# A nanobody against a bacterial dihydrolipoamide succinyltransferase

The surface this nanobody covers is a patch of strands and loops mixing nonpolar and charged side chains. It belongs to dihydrolipoamide succinyltransferase, the E2 component of a bacterial 2-oxoglutarate dehydrogenase complex. All structures and binding outcomes here are computed, not measured.

Target sequence: MKIKLKLPRYGMNMEEATIVKWHKQPGDAIKEGDPLYEMETEKVTQVVEAPGDGTMIEILVEEDGIAEVGQAVCVVESA

Starting nanobody: EVQLVESGGGLVQTGGSLRLSCTASGSIFKFYFMGWYRQVPGTQYELVAGITIDGNAEYEDSVKGRFTISRDNAKNTLYLQMNSLKPEDTGMYYCAGQDRYYGDESWGQGTQVTVSS

Co-folded model of the target and the binder:
């Protein structure tokens, strides 16, 4: 099953974040808890971890791209 | 799926206090950010207070100094202490958490707060 993962809110005034690093590329195996990407807000950089096992399918917001809270940033296939 | 249920609303006089509780059906660890929203019918939802899993709290300017958000991860409960209430604080108050992994939001059904003059 393909799932769109959305940019989470990590602060009250956070409306968007910059994707600064992808730790997985299309085709990569994913295990629950693996780092998927890092996002930078005005205050901090946060690592977003994988919710479960699967495979990276597509990156929708590339490195240095800006995503809004709730915007899909990648597509994964769940195991 | 974690279910959120608000309680503690009611009718109170200006200057009064209420304590809202939001009880989850399971662990709230999945919610990095949790917040309290309010809505007066016919208006947009307003995020009035938010708190991270680490306990970092932030507030809308209009409630700063009057409202205190807190989060008890062991009891899977979010609180909002509302002091010095004003008629402008009247509205339906919703507890919400955003999944730190999927990014999806979970919302409660709301609890009514009415502040009479």
């Amino acid at each position: 099953m393909k799932i769109k993962l959305k940019l989470p809110r990590y602060g009250m005034n956070m409306e968007e974040a910059t994707i600064v690093k992808w730790h997985k590329q299309p085709g990569d195996a994913i295990k629950e808890g693996d780092p998927l990407y890092e996002m930078e807000t005005e205050k901090v950089t946060q690592v977003v971890e994988a919710p479960g096992d699967g495979t990276m399918i597509e990156i929708l917001v590339e490195e240095d791209g800006i995503a809004e809270v709730g915007q899909a940033v990648c597509v994964v296939e769940s195991a | 799926e974690v279910q959120l249920v608000e309680s503690g609303g009611g009718l109170v006089q200006t200057g009064g206090s209420l304590r809202l509780s939001c009880t989850a059906s399971g662990s709230i660890f999945k919610f990095y950010f949790m917040g309290w929203y309010r809505q007066v019918p016919g208006t947009q939802y307003e995020l009035v207070a938010g708190i991270t899993i680490d306990g970092n709290a932030e507030y809308e300017d209009s409630v700063k100094g009057r409202f205190t958000i807190s989060r008890d991860n062991a009891k899977n409960t979010l609180y909002l202490q509302m002091n010095s209430l004003k008629p402008e604080d009247t509205g339906m108050y919703y507890c919400a958490g955003q999944d730190r992994y999927y990014g999806d939001e979970s919302w409660g059904q709301g609890t009514q707060v009415t502040v009479s003059s």

Numbering runs sequentially along each chain, without an antibody scheme. Changes are always in the binder, and the residues it contacts are the target's. Each variant is made from and compared with the current lead, initially the starting nanobody, whose pose is too uncertain to assign contacts.

## 1. E58I

What does replacing acidic Glu58 in CDR2 with nonpolar isoleucine do?

Prediction: It is expected to give a weaker binder. The pose stays uncertain, so contacts offer no explanation.

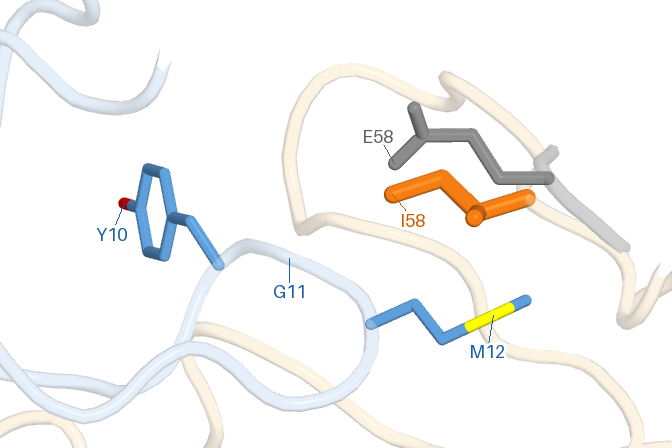
E58I near Tyr10, Gly11 and Met12, old binder overlaid on the new pose, with the old side chain gray, the new orange and target residues blue. Each close-up shows one of several predicted models, with close polar atoms joined by dashes; the text goes by what most predictions agree on, which may be fewer bonds.

## 2. Y59S/Q98L

What if CDR2's Tyr59 shrinks to serine and CDR3's polar Gln98 becomes leucine?

Prediction: The model finds binding less likely, again without a dependable pose.

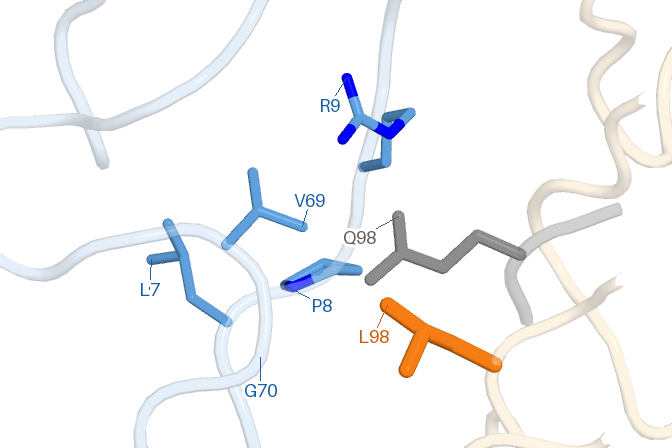
Q98L beside target Leu7, Pro8 and Arg9.

## 3. R100I

Does exchanging the positive charge of CDR3's Arg100 for isoleucine matter?

Prediction: Expected binding is essentially unchanged, and placement remains unresolved.

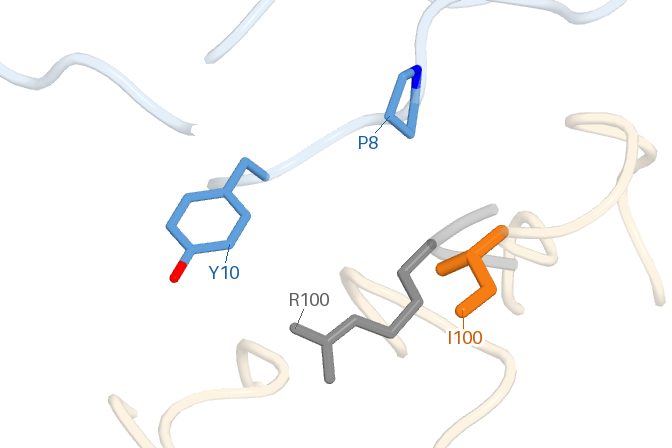
R100I near target Pro8 and Tyr10.

## 4. Y59R/G103S

How does arginine at 59 fare alongside serine in place of CDR3's Gly103?

Prediction: The pair is inferior by the score, with no reliable contacts to say why.

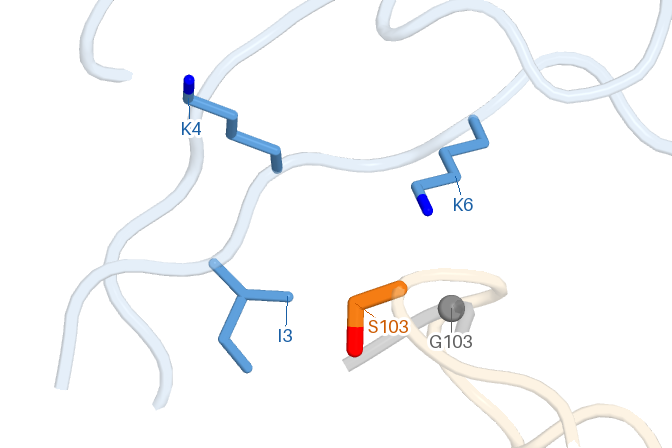
G103S near target Ile3, Lys4 and Lys6, old binder overlaid on the new pose.

## 5. Y32E/F33N

What happens when CDR1's aromatic Tyr32 and Phe33 become smaller, polar residues?

Prediction: This is predicted to impair binding. Losing the rings may remove packing surface, but the pose is still unsettled.

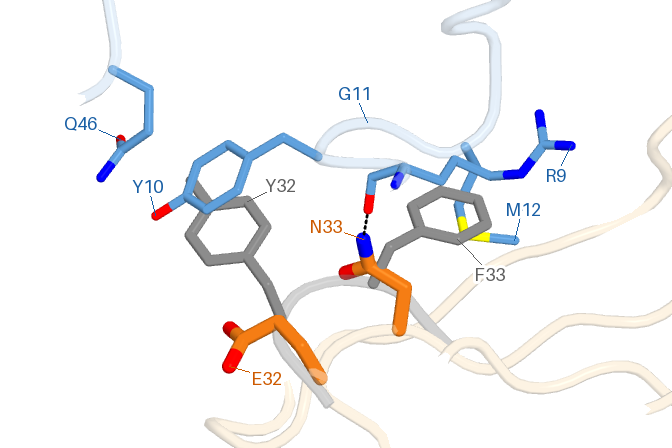
Y32E/F33N near target Arg9, Tyr10, Met12 and Gln46.

## 6. Y101G

What follows from removing the side chain of Tyr101 in CDR3?

Prediction: Binding is more likely, by the model, and this becomes the current lead. A credible pose emerges, with Gly101 grazing target Leu5, Lys6, Glu49 and Pro51. Glycine's small size and flexibility probably let the loop settle against this surface.

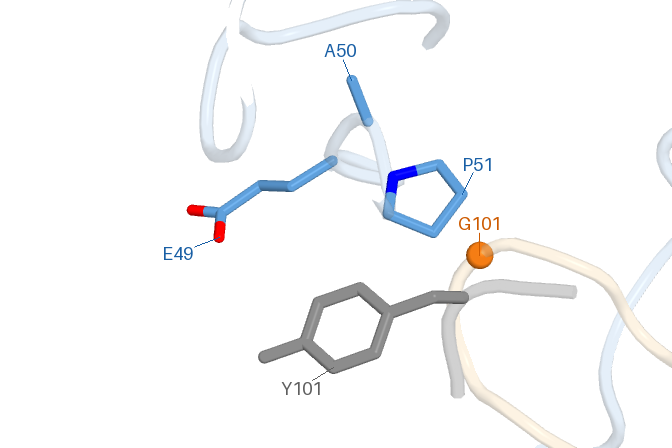
Y101G beside target Glu49, Ala50 and Pro51.

## 7. Y32F/R100N

Tyr32 rests against target Pro8 and Tyr10 and hydrogen-bonds to the Val47 backbone, while Arg100 forms a salt bridge with Glu49. What if one loses its hydroxyl and the other its charge?

Prediction: The predicted effect is negative, and the pose becomes uncertain. Giving up both polar links may be responsible; their separate costs are unknown.

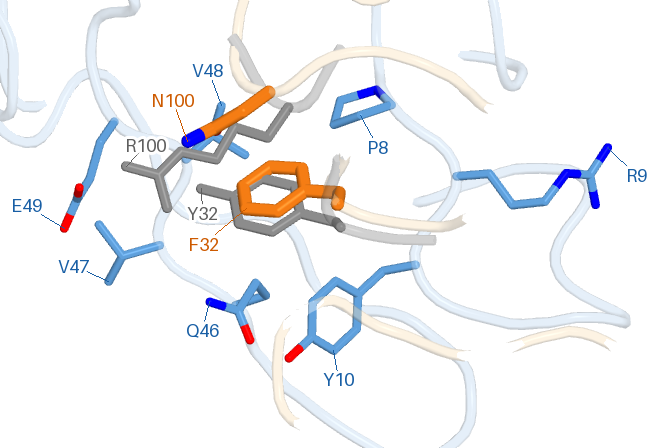
Y32F/R100N near target Pro8, Tyr10, Val47 and Glu49.

## 8. G101L

Gly101 lightly brushes target Leu5, Lys6, Glu49 and Pro51. How does leucine do here?

Prediction: A much weaker binder is expected, with no trustworthy placement. Leucine probably crowds or stiffens the loop.

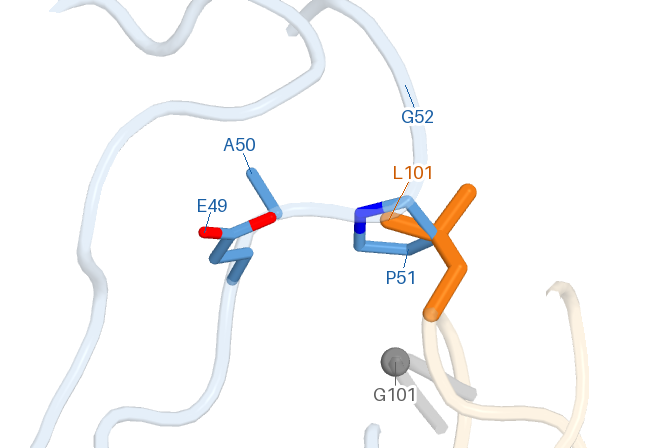
G101L near target Glu49 and Pro51, overlaid on the earlier design's pose.

## 9. D99N/Y102L

In CDR3, Asp99 skims target Pro8 and Pro51. Tyr102 lies against Ile3, Leu5 and Pro51 and makes a backbone-to-backbone hydrogen bond with Lys6. What do asparagine and leucine bring?

Prediction: The variant is inferior by the score and loses its defined pose. Leucine may cover the nonpolar patch less well, though the lost charge could also matter.

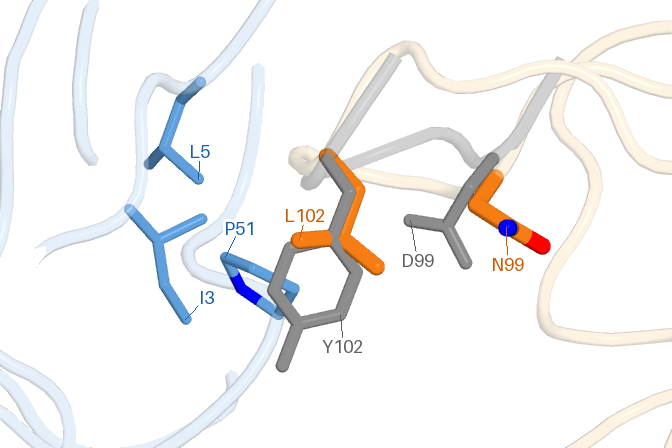
D99N/Y102L with target Ile3, Leu5 and Pro51.

## 10. Y32F/Q98S

Tyr32 contacts target Pro8, Tyr10 and Val47, and Gln98 hydrogen-bonds to the Arg9 backbone. What about phenylalanine at 32 with serine at 98?

Prediction: The pair is predicted to improve binding greatly and becomes the current lead. Phe32 keeps only the Tyr10 packing, while Ser98 retains the hydrogen bond and also nestles against Arg9. The shorter side chain may allow a closer fit, but neither change is tested alone.

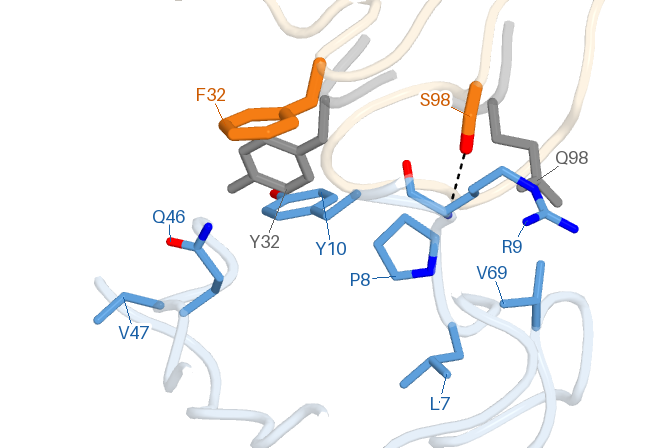
Y32F/Q98S near target Pro8, Arg9, Tyr10 and Val47.

## 11. G103A

Gly103 makes glancing contact with target Lys6, Leu7 and Pro8. What does one added methyl group do?

Prediction: Binding is far less likely, by the model, and the pose is no longer reliable. The loop seems to need glycine's close approach or backbone freedom.

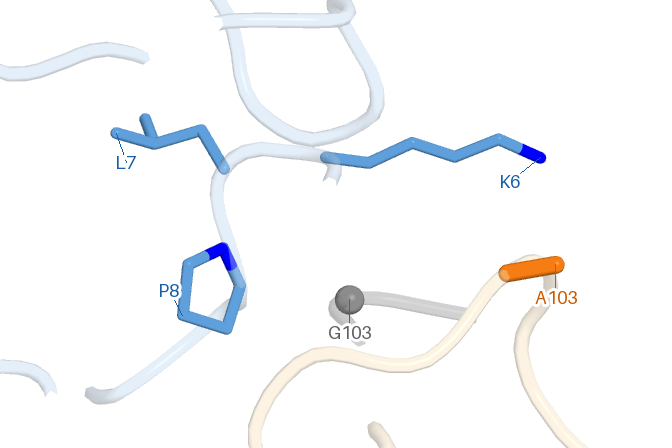
G103A near target Lys6, Leu7 and Pro8, overlaid on the earlier design's pose.

## 12. G101Y

Gly101 now skirts target Leu5, Lys6, Val48, Glu49 and Pro51. How does the original tyrosine fare in this setting?

Prediction: The predicted effect is strongly negative. Tyr101 leans on Pro51 but loses the other light contacts, suggesting that its ring props the loop away.

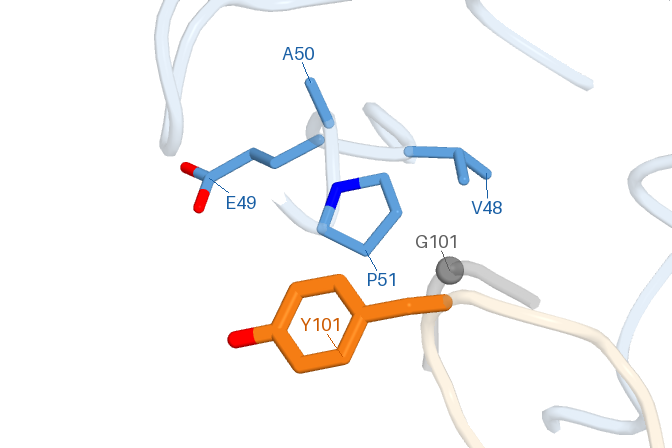
G101Y beside target Val48, Glu49 and Pro51.

## 13. T52S/N56T

In CDR2, Thr52 just reaches target Tyr10, and Asn56 has no consistent partner. What if they become serine and threonine?

Prediction: This is expected to be a stronger binder and becomes the current lead. Ser52 sits against Tyr10 and hydrogen-bonds to its backbone; Thr56 has no steady contact. Binder Phe32 gains packing with target Pro8, Met39 and Gln46, while binder Arg100 loses a backbone hydrogen bond with Tyr10. Serine may fit more snugly, though the two changes are not separated.

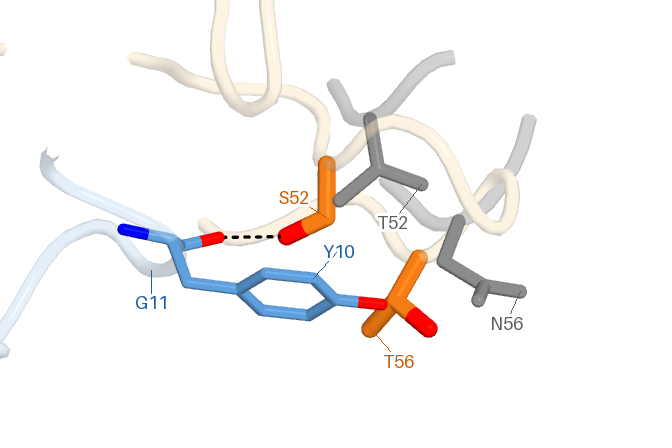
T52S/N56T near target Tyr10 and Gly11.

## 14. F32I/E58Q

Phe32 packs against target Pro8, Tyr10, Met39 and Gln46. Glu58 rests on Met12 and hydrogen-bonds to its backbone. What do isoleucine and glutamine do in their places?

Prediction: The variant is far inferior by the score. Gln58 preserves both interactions, but Ile32 misses Met39. Binder Ser52 and Asp54 lose hydrogen bonds to target Tyr10, and binder Ile53 loses its packing there. Binder Arg100 gains a salt bridge with Glu49, which does not compensate. A loosened hold on Tyr10 is a plausible cause.

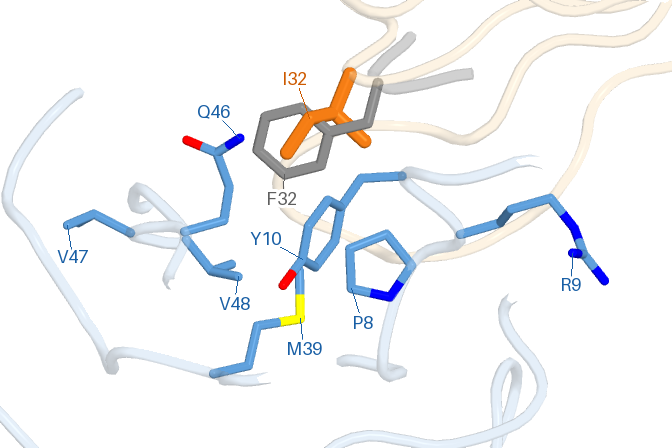
F32I among target Pro8, Tyr10, Met39 and Gln46.

## 15. Y59S/Y102W

Tyr59 grazes target Met12, while Tyr102 covers Ile3, Leu5 and Pro51 and bonds to the Lys6 backbone. What comes of shrinking the first and enlarging the second?

Prediction: Binding is predicted to be severely impaired. Ser59 still grazes Met12 and Trp102 covers the same patch, but the Lys6 hydrogen bond disappears, as does binder Glu58's bond to Met12. These losses may explain the decline.

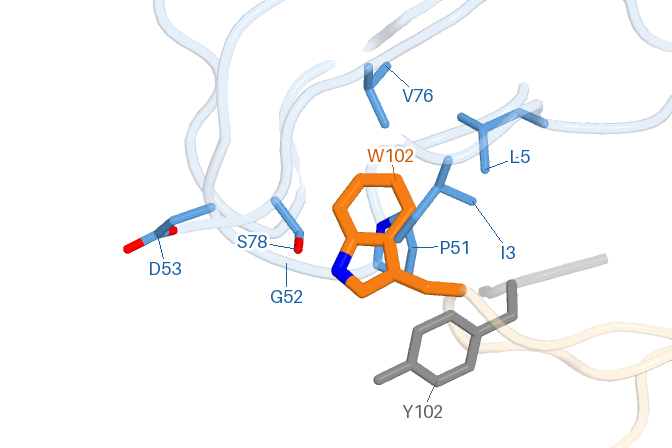
Y102W near target Ile3, Leu5 and Pro51, old binder overlaid on the new pose.

## 16. Y102W

With Tyr59 retained, what does tryptophan alone do at Tyr102's site on target Ile3, Leu5, Lys6 and Pro51?

Prediction: The model again finds binding much less likely. Trp102 extends its packing to target Gly52 and Val76 but lacks the Lys6 hydrogen bond. The larger ring probably shifts the backbone out of alignment, outweighing the extra contact.

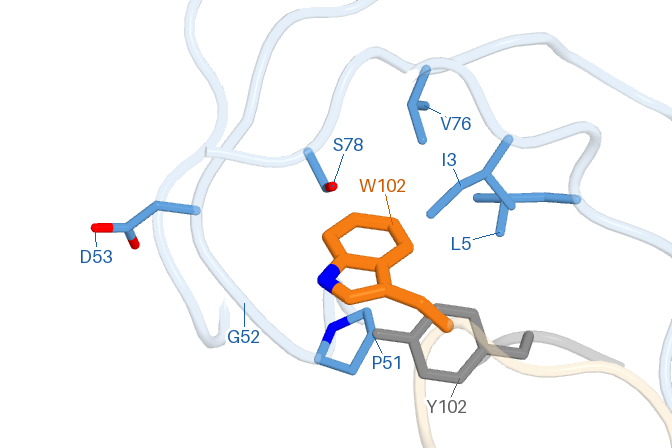
Y102W with target Ile3, Leu5, Pro51, Gly52 and Val76.

## 17. F32Y/G101Y

Phe32 meets target Pro8, Tyr10, Met39 and Gln46, and Gly101 brushes Pro51 and nearby residues. What if both revert to tyrosine?

Prediction: The predicted effect is heavily negative. Tyr32 keeps only Pro8 and Tyr10, and Tyr101 only Pro51. Target Tyr10 also loses binder Ser52's packing and binder Asp54's hydrogen bond. G101Y is costly by itself in variant 12, so the share due to F32Y is unclear.

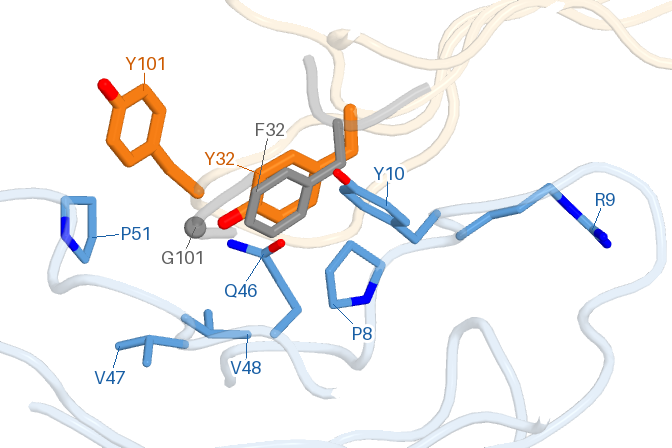
F32Y/G101Y near target Pro8, Tyr10, Gln46 and Pro51.

## 18. G101K/G103E

Gly101 lies close to target Glu49, and Gly103 to Lys6. What happens when each takes the charge opposite to that neighbor's?

Prediction: A far weaker binder is expected, with no settled pose. Any attraction probably cannot offset long side chains at these close-fitting positions.

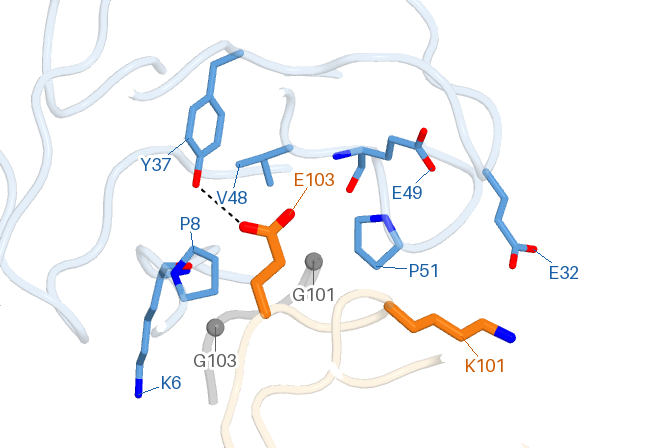
G101K/G103E near target Lys6, Pro8, Glu49 and Pro51.

## 19. D99M/G103W

Asp99 lightly touches target Pro8, and Gly103 skims Lys6, Leu7 and Pro8. How do large nonpolar replacements fare?

Prediction: The pair is greatly inferior by the score and cannot be placed reliably. Since even alanine is costly at 103, tryptophan is the likelier cause; methionine's effect is unknown.

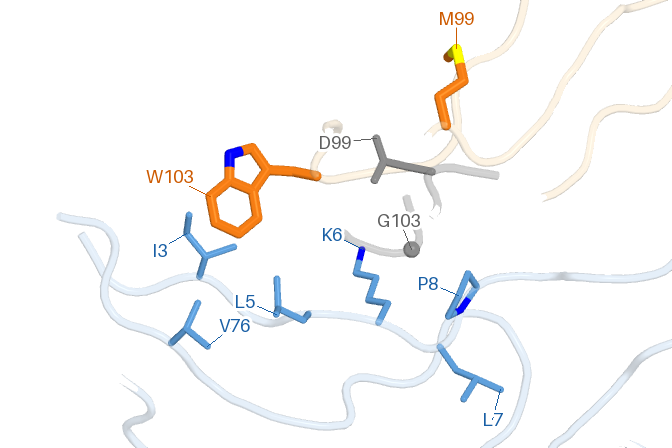
D99M/G103W near target Leu5, Lys6, Leu7 and Pro8, overlaid on the earlier design's pose.

## What this target wants from a binder

The best design overall is variant 13, carrying Y32F/T52S/N56T/Q98S/Y101G. It has a confidently modelled interface and is predicted to bind far better than the start.

Final sequence: EVQLVESGGGLVQTGGSLRLSCTASGSIFKFFFMGWYRQVPGTQYELVAGISIDGTAEYEDSVKGRFTISRDNAKNTLYLQMNSLKPEDTGMYYCAGSDRGYGDESWGQGTQVTVSS

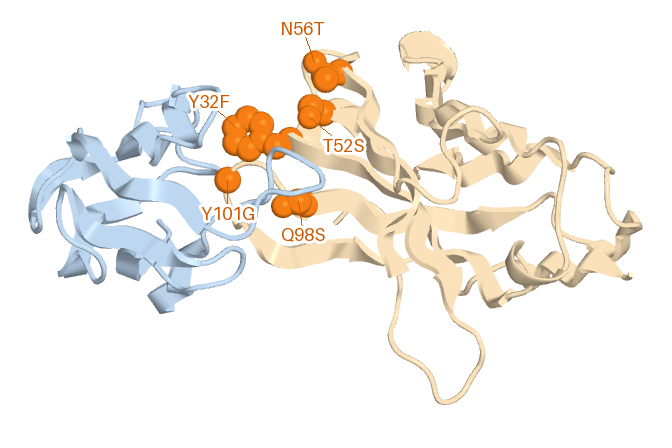
The final complex, target pale blue and binder pale orange, with side chains that differ from the start as orange spheres.

The predictions favor enclosing the target loop from Pro8 to Met12 with aromatic packing and short polar side chains. The binder's Phe32 and Phe33 supply the rings, while Ser52 and Ser98 hydrogen-bond to the backbones of target Tyr10 and Arg9. Binder Ile53 packs against Tyr10, and Asp54 hydrogen-bonds to it. Binder Glu58 and framework Leu47 hold target Met12. Several of these roles rest on modelled contacts alone.

In CDR3, the model prefers tyrosine at 102, covering target Ile3, Leu5 and Pro51 while its backbone pairs with Lys6. Binder Asp104 adds a salt bridge to that lysine. Glycines at 101 and 103 appear to make this fit possible despite touching little themselves.

The predictions argue against side chains at 101 or 103, tryptophan at 102, and gaining packing or charge pairs at the expense of hydrogen bonds to the target's backbone.